The target was a DUF3223 domain-containing protein from Corynebacterium.

Target sequence: MTYHVGGIDFPTKKAATEHARSVLYRWPPKLPIHGPDAVFIRDLLTHHPFAEDKIGGGVHTVFIDFGDYGHRHFNVRRVDGTVDNFSIKQCVGALIESEGVA

Starting nanobody, numbered sequentially rather than by an antibody scheme: EVQLVESGGGLVQAGGSLRLSCAASGFTVSNSYMYWYRQAPGKEREWVAAIDIDGSTYYADSVKGRFTISRDNSKNTVYLQMNSLKPEDTAVYYCNVGRDEPRVIYGWYWGQGTQVTVSS

Folding the sequences together gives this model.
Amino acid sequence: MTYHVGGIDFPTKKAATEHARSVLYRWPPKLPIHGPDAVFIRDLLTHHPFAEDKIGGGVHTVFIDFGDYGHRHFNVRRVDGTVDNFSIKQCVGALIESEGVA
Amino acid sequence: EVQLVESGGGLVQAGGSLRLSCAASGFTVSNSYMYWYRQAPGKEREWVAAIDIDGSTYYADSVKGRFTISRDNSKNTVYLQMNSLKPEDTAVYYCNVGRDEPRVIYGWYWGQGTQVTVSS
Repeated sequence: MTYHVGGIDFPTKKAATEHARSVLYRWPPKLPIHGPDAVFIRDLLTHHPFAEDKIGGGVHTVFIDFGDYGHRHFNVRRVDGTVDNFSIKQCVGALIESEGVA
Repeated sequence: EVQLVESGGGLVQAGGSLRLSCAASGFTVSNSYMYWYRQAPGKEREWVAAIDIDGSTYYADSVKGRFTISRDNSKNTVYLQMNSLKPEDTAVYYCNVGRDEPRVIYGWYWGQGTQVTVSS
């Protein structure tokens, strides 16, 4: 029983949250996230309950910025240049197990 | 073929300085997001410094004020000037290049790294 996000299997939602938080502190703020971390965060975003609204016409980049209280948040920059933030908690909370039927 | 070659590491006394170099080929550093990371024994690799395409620089809190990232576009080379070195800066230092494309293979080059050892 695992949760699959961005090519990584997690035994629990807690493990997926911890990985996402490690990415949050592994990259400079304001600059694009690259490589496997970008693959992971982009796929994680697709699980957000409001993913269609967050993604809009398409994801250009994902990056980190600061919220009102100085906390790091993930952000999406859409292909039209607009931005929005998204919550690790909301994305991970919506994950479903990747057990195969076969 | 993308290549990144780190150099300039060594043994230095606490309070000393070192300048690391990252010679790049196969891409243009001025058109890329360039990063320095480090990894101490038994620890996860951590980001240290970055330089944006427009030349803006960013630093991890642990090195801010002590380290300076820069680039020489004519030599296609990125530098990390490390001042006021502490024993906790002891690590292998890696240069890395990032791109916007989500399918770009992460770590398509990290180089072999260069060892920095800071003695007390």

All structures and outcomes described here were predicted by a model, and none was measured in an experiment.

## Trial 1: Y33->T/G98->L

In the starting binder, Y33 of CDR1 lay against target L31, P32 and H34, while G98 of CDR3 grazed target H34. Y33->T/G98->L brought a large predicted loss, and the starting sequence remained the working design. The variant could not be placed on the target with confidence. Loss of the aromatic ring or crowding by leucine could each have been responsible.

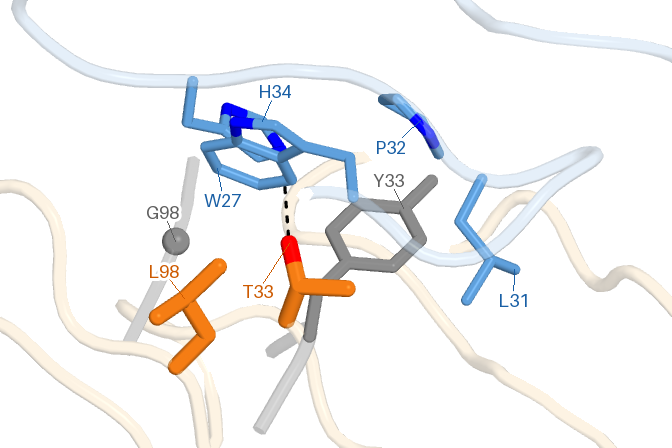
Y33->T/G98->L is shown with old side chains in gray, new ones in orange, and target W27, L31, P32 and H34 in blue. These views use one predicted model apiece and draw its polar contacts as dashes; the discussion ignores those that don't recur across predictions.

## Trial 2: V104->P

V104->P replaced a CDR3 valine that only brushed target G35. The ranking was essentially unchanged, and the mutation was not kept. Proline formed a backbone-to-backbone hydrogen bond with target G35 and rested on target A38, but these contacts alone gave no clear advantage.

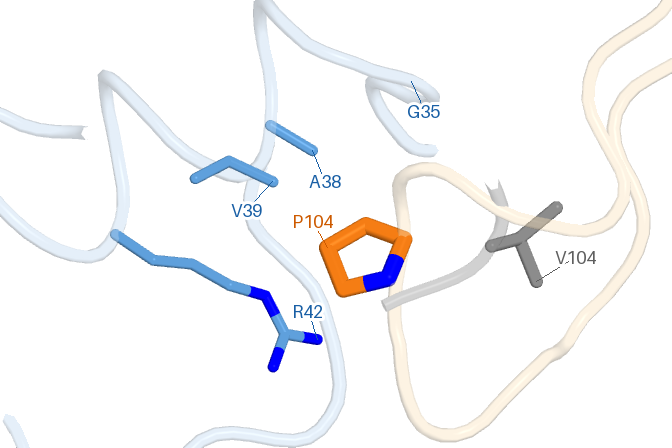
V104->P is shown with target G35, A38, V39 and R42.

## Trial 3: Y35->M/D52->N/Y58->N/G98->K

Binder Y35 contacted target W27, P28 and H34, and hydrogen-bonded to H34 and the P32 backbone. Of the other mutated residues, D52 met target L31, Y58 covered target K30 and L31, and G98 skimmed target H34. The variant ranked lower and was dropped. Its binding mode was uncertain. Methionine cannot reproduce the tyrosine's hydrogen bonds, a plausible cause that the combined mutations did not isolate.

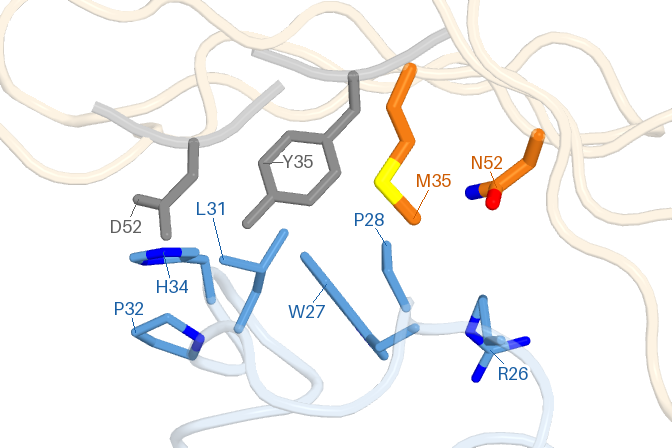
Y35->M/D52->N appears beside target R26, W27, P28, L31, P32 and H34.

## Trial 4: R99->L/E101->D/V104->P/W108->Y

These mutations all fell in CDR3, where R99 grazed target H34, V104 grazed target G35, and neither E101 nor W108 held a consistent contact. The variant came out ahead in the prediction and became the working design.

Binder Y108 now lay against target W27, H34, G35 and P36. Binder P104 made its backbone hydrogen bond with target G35 and met the helix residues A38, V39 and R42, while the unchanged binder P102 gained contact with target H60. L99 and D101 engaged the target no more than their predecessors had. Since V104->P alone had been neutral, the gain probably needed at least one other mutation, perhaps to seat the loop more closely.

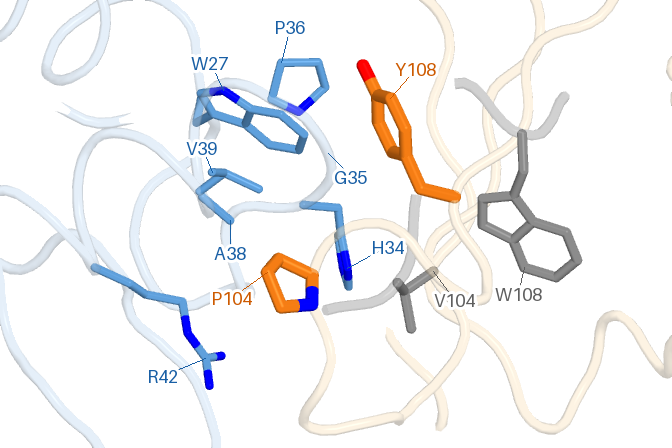
V104->P/W108->Y is shown with target W27, H34, G35, P36, A38, V39 and R42, the old binder overlaid on the new pose.

## Trial 5: Y33->R/D52->S

Binder Y33 and D52 both touched target L31, and Y33 also reached target P32. With Y33->R/D52->S, the binder ranked far lower than the working design, which was retained. No reliable complex emerged. A flexible, charged arginine may have been a poor substitute for a ring on this nonpolar patch, although the serine could also have contributed.

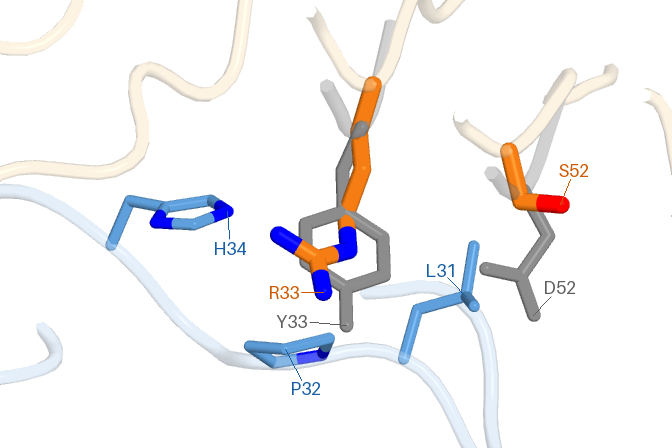
Y33->R/D52->S is drawn with target L31, P32 and H34.

## Trial 6: I53->L

I53->L altered a CDR2 residue that had no lasting contact with the target. The prediction showed neither gain nor loss, and isoleucine was retained. Leucine also stayed off the interface, consistent with a conservative exchange away from the target.

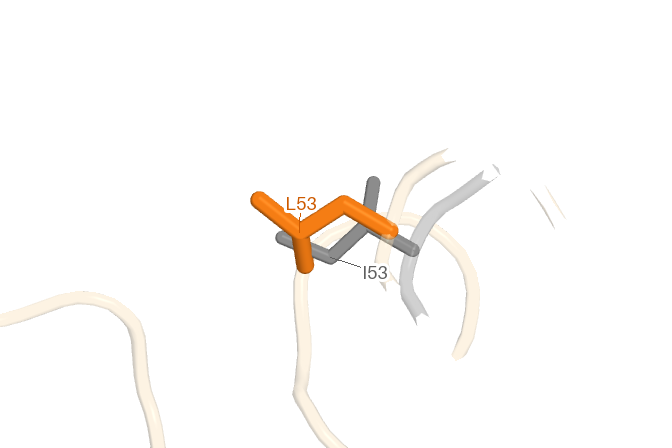
I53->L is shown with no target residue near enough to draw.

## Trial 7: Y35->P

Y35->P removed the CDR1 tyrosine that sat among target W27, P28, L31 and H34 and hydrogen-bonded to H34 and the P32 backbone. The variant was predicted to bind much more weakly and was rejected. It had no dependable placement. Proline lacks both the ring and the hydroxyl, and may also have distorted the binder's strand.

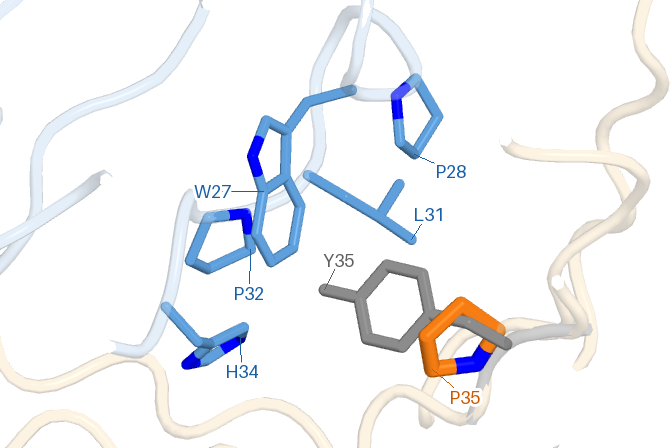
Y35->P is superimposed on the earlier design's pose, with target W27, P28, L31, P32 and H34.

## Trial 8: D52->Y

In CDR2, D52->Y enlarged a side chain that leaned on target L31. A large predicted loss followed, leaving the working design unchanged. The model settled on no convincing complex. Although tyrosine often pairs well with leucine, there was probably too little room for it here.

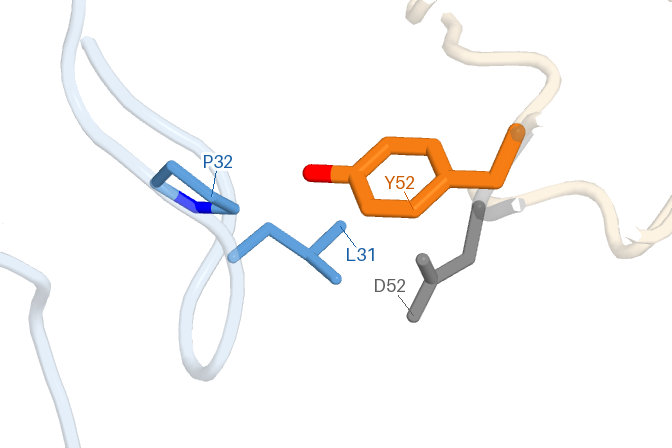
D52->Y appears with target L31 and P32.

## Trial 9: Y33->F/Y35->R/G98->I/L99->E

Binder Y33 rested on target L31 and P32, Y35 held its ring contacts and hydrogen bonds along the target loop from W27 to H34, and G98 and L99 lightly touched target H34. The variant came out far behind in the prediction and was discarded. Its position on the target was unresolved. Losing Y35 was a likely contributor, in line with trials 3 and 7, but the other mutations could not be excluded.

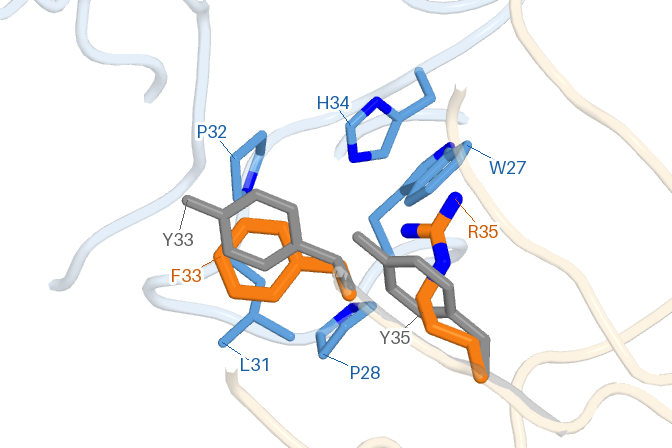
Y33->F/Y35->R is overlaid on the earlier design's pose, with target W27, P28, L31, P32 and H34.

## Trial 10: A50->V

A50->V added bulk to a CDR2 alanine that sat against target P28. It ranked lower and was not adopted. The complex was too uncertain to assign contacts, but branched valine may have crowded a close approach to the target's proline.

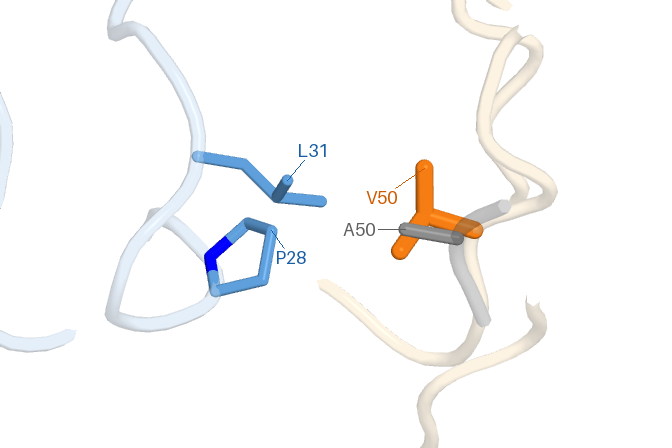
A50->V is shown next to target P28 and L31.

## Trial 11: S32->G/I53->L

Neither S32 in CDR1 nor I53 in CDR2 made a persistent contact with the target. S32->G/I53->L produced a predicted gain, and both mutations entered the working design. The new residues also lay off the interface, so contacts did not explain the result. Because I53->L alone had been neutral, the glycine probably mattered, by itself or together with the leucine.

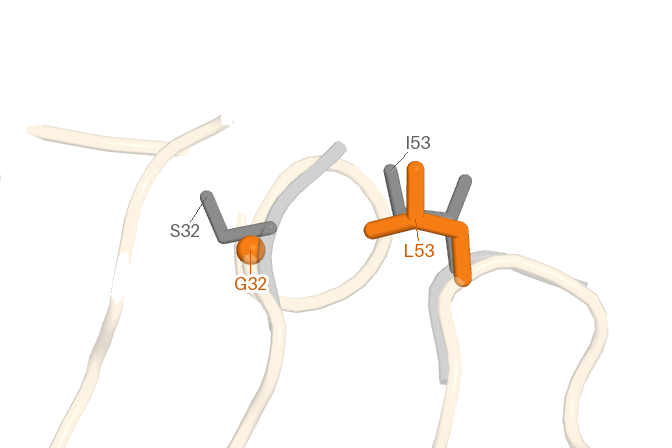
S32->G/I53->L is shown without target residues, none being close enough.

## Trial 12: P102->A/Y108->L

The backbone of binder P102 hydrogen-bonded to target R42, and binder Y108 covered target H34, G35 and P36. P102->A/Y108->L ranked far lower and was set aside. A102 kept no regular contact, while L108 reached target W27, H34 and G35 but not P36. Binder P104 also lost target A38 and R42, and binder I105 lost target G35. These wider losses suggested that CDR3 had loosened, through either mutation or both.

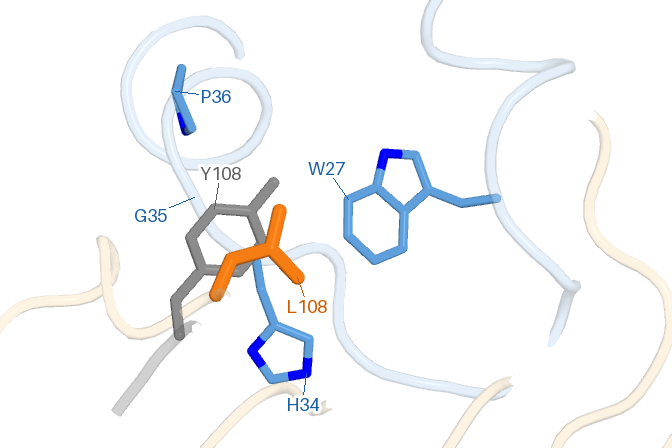
Y108->L is drawn with target W27, H34, G35 and P36.

## Trial 13: Y108->R

Y108->R changed only the tyrosine lying over target H34, G35 and P36. The predicted loss was large, so tyrosine stayed. Arginine merely brushed target P36, and binder I105 came away from target G35, P36 and V39. The ring probably provided a broad face for this target loop and helped hold nearby CDR3 residues in place.

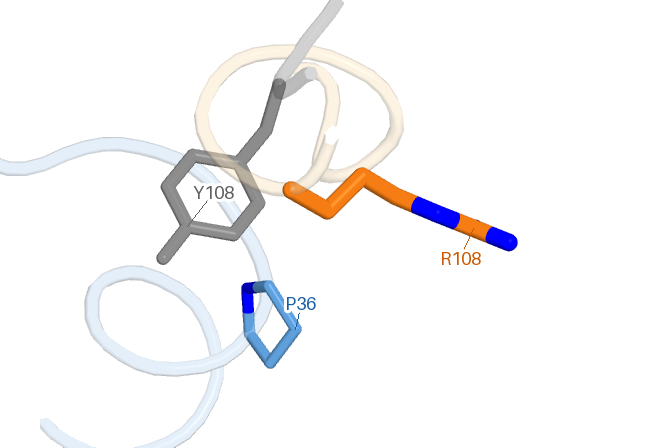
Y108->R is shown with target P36, the old binder superimposed on the new pose.

## Trial 14: N96->L

At the base of CDR3, N96->L replaced an asparagine in marginal contact with target W27. The variant was predicted to bind more tightly and became the working design. Leucine made fuller contact with W27, and its nonpolar side chain likely suited the indole ring better than the polar amide had.

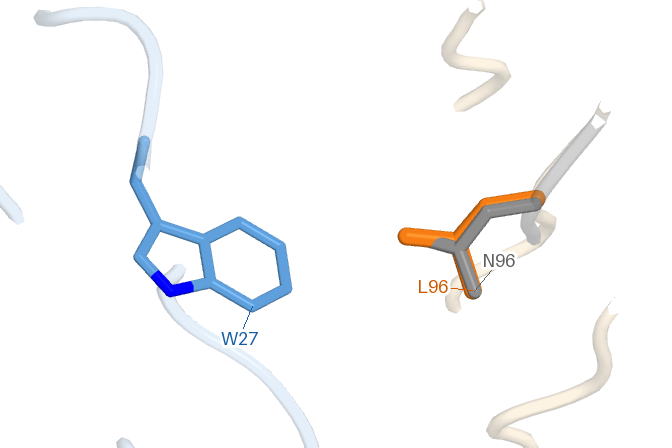
N96->L appears beside target W27.

## Trial 15: G32->N/D100->E/P104->V/Y108->H

Binder G32 lay off the interface, and D100 hydrogen-bonded to target H60. Binder P104 bonded to the target's G35 backbone and touched A38, V39 and R42, while Y108 covered target H34, G35 and P36. Mutating them together put the variant far behind in the prediction, and it was dropped.

The binder shifted on the target. N32, E100 and V104 had no stable contacts, H108 retained only target G35, and binder Y35 lost target L31. Disrupting several CDR3 contacts at once was the likely cause, with no single mutation isolated.

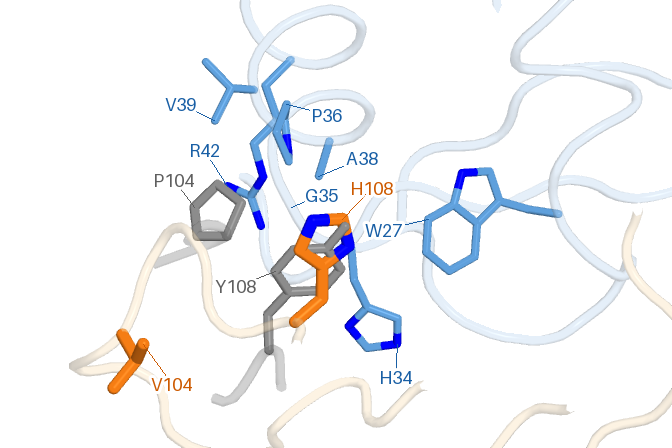
P104->V/Y108->H is shown with target W27, H34, G35, P36, A38, V39 and R42.

## Trial 16: P104->I

P104->I exchanged the proline that hydrogen-bonded through its backbone to target G35 and rested on target A38, V39 and R42. The result was a predicted loss, and proline was kept. Isoleucine held none of those contacts. Proline's constrained backbone probably mattered more than nonpolar bulk, though its tie with valine in trial 2 suggested that the benefit depended on the surrounding loop.

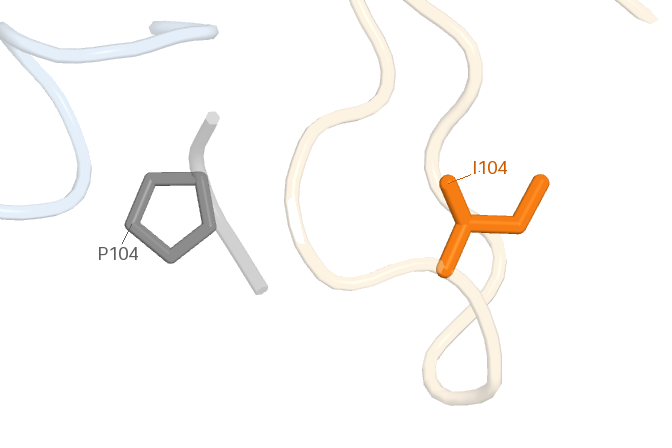
P104->I is shown with the old binder overlaid on the new pose and no target residue near enough to draw.

## Trial 17: I105->L

I105->L reshaped a CDR3 side chain that touched target V39. The variant ranked higher and was carried forward as the working design. Leucine kept V39 and also reached target G35 and P36. As the two residues are isomers, the gain likely reflected shape, with branching farther from the backbone fitting this surface better.

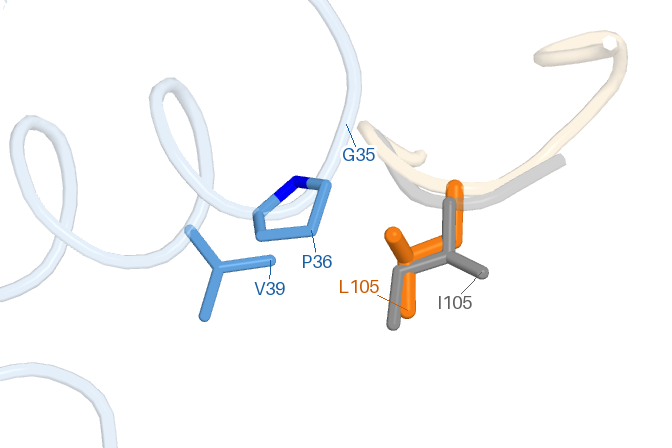
I105->L is drawn with target G35, P36 and V39.

## Trial 18: D101->Q

Binder D101 made only glancing contact with target H60. With D101->Q the binder was predicted to bind more weakly, so aspartate remained. Glutamine had no consistent contact, and neighboring binder P102 lost its contact with target H60. The shorter, acidic residue may have supported the loop shape that presented P102.

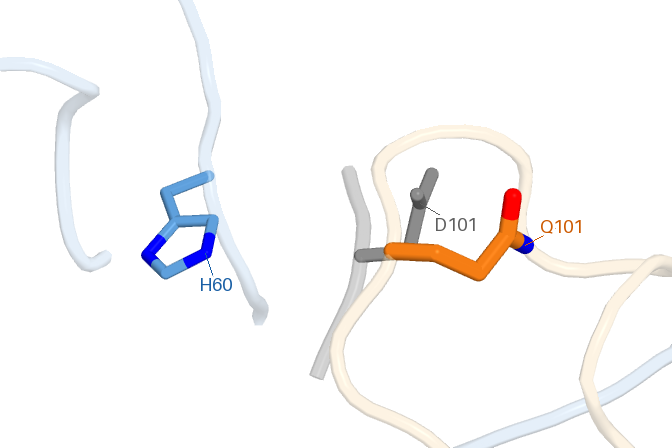
D101->Q appears with target H60.

## Trial 19: A50->I/L96->M

Binder A50 lightly touched target P28 and L31, and binder L96 lay against target W27. A50->I/L96->M ranked far lower and was rejected. The variant could not be reliably positioned. Crowding at position 50 would agree with trial 10, although methionine may have added to the loss.

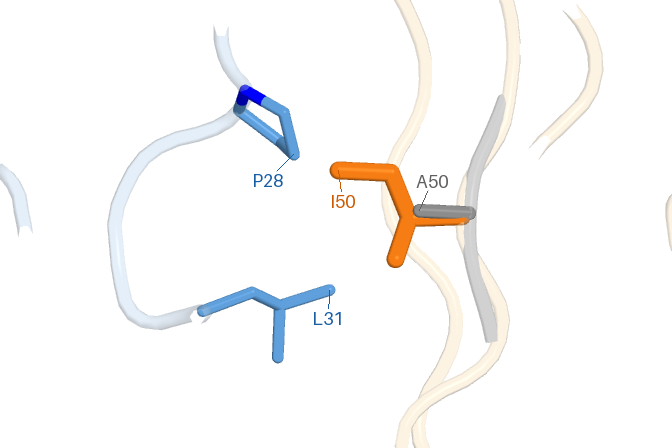
A50->I is superimposed on the earlier design's pose, with target P28 and L31.

## Final design

The best design was the working design from trial 17, which ranked far higher than the start and had a confidently predicted interface. It carried S32->G/I53->L/N96->L/R99->L/E101->D/V104->P/I105->L/W108->Y.

Final sequence: EVQLVESGGGLVQAGGSLRLSCAASGFTVSNGYMYWYRQAPGKEREWVAAIDLDGSTYYADSVKGRFTISRDNSKNTVYLQMNSLKPEDTAVYYCLVGLDDPRPLYGYYWGQGTQVTVSS

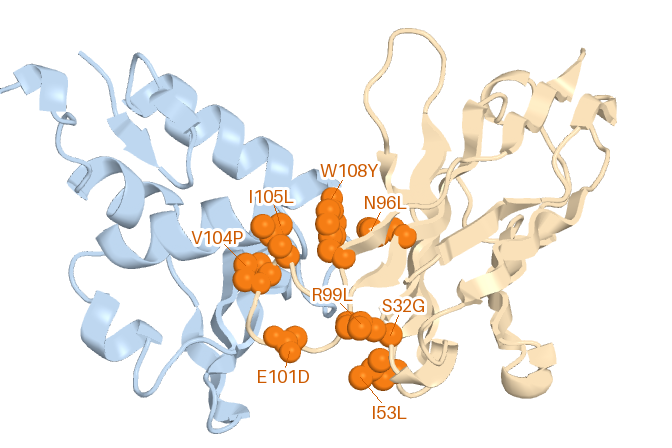
The final complex is shown with the target in pale blue, the binder in pale orange, and side chains that differ from the start as orange spheres.

## What the predictions favored

The predictions favored aromatic binder residues along the target loop from R26 to H34. Y35 was central, offering a ring and hydrogen bonds, and every variant that replaced it ranked lower. Y33 and Y58 flanked target L31, though they were changed only in combinations. Framework Y37 bonded to the target's R26 backbone and W47 met target P28, but neither was varied. Nearby, the binder fared best with small A50, short D52 and a nonpolar leucine at 96 facing target W27.

Along target H34 to R42, the favored CDR3 combined a rigid proline at 104, leucine at 105 and tyrosine at 108. Binder D100 and P102 extended the interface to target H60, apparently supported by aspartate at 101. G32 with L53 helped for reasons the contacts did not reveal. The predictions argued against replacing the CDR1 tyrosines, enlarging positions 50 or 52, placing glutamine at 101, and giving up P104 or Y108 once both were in place.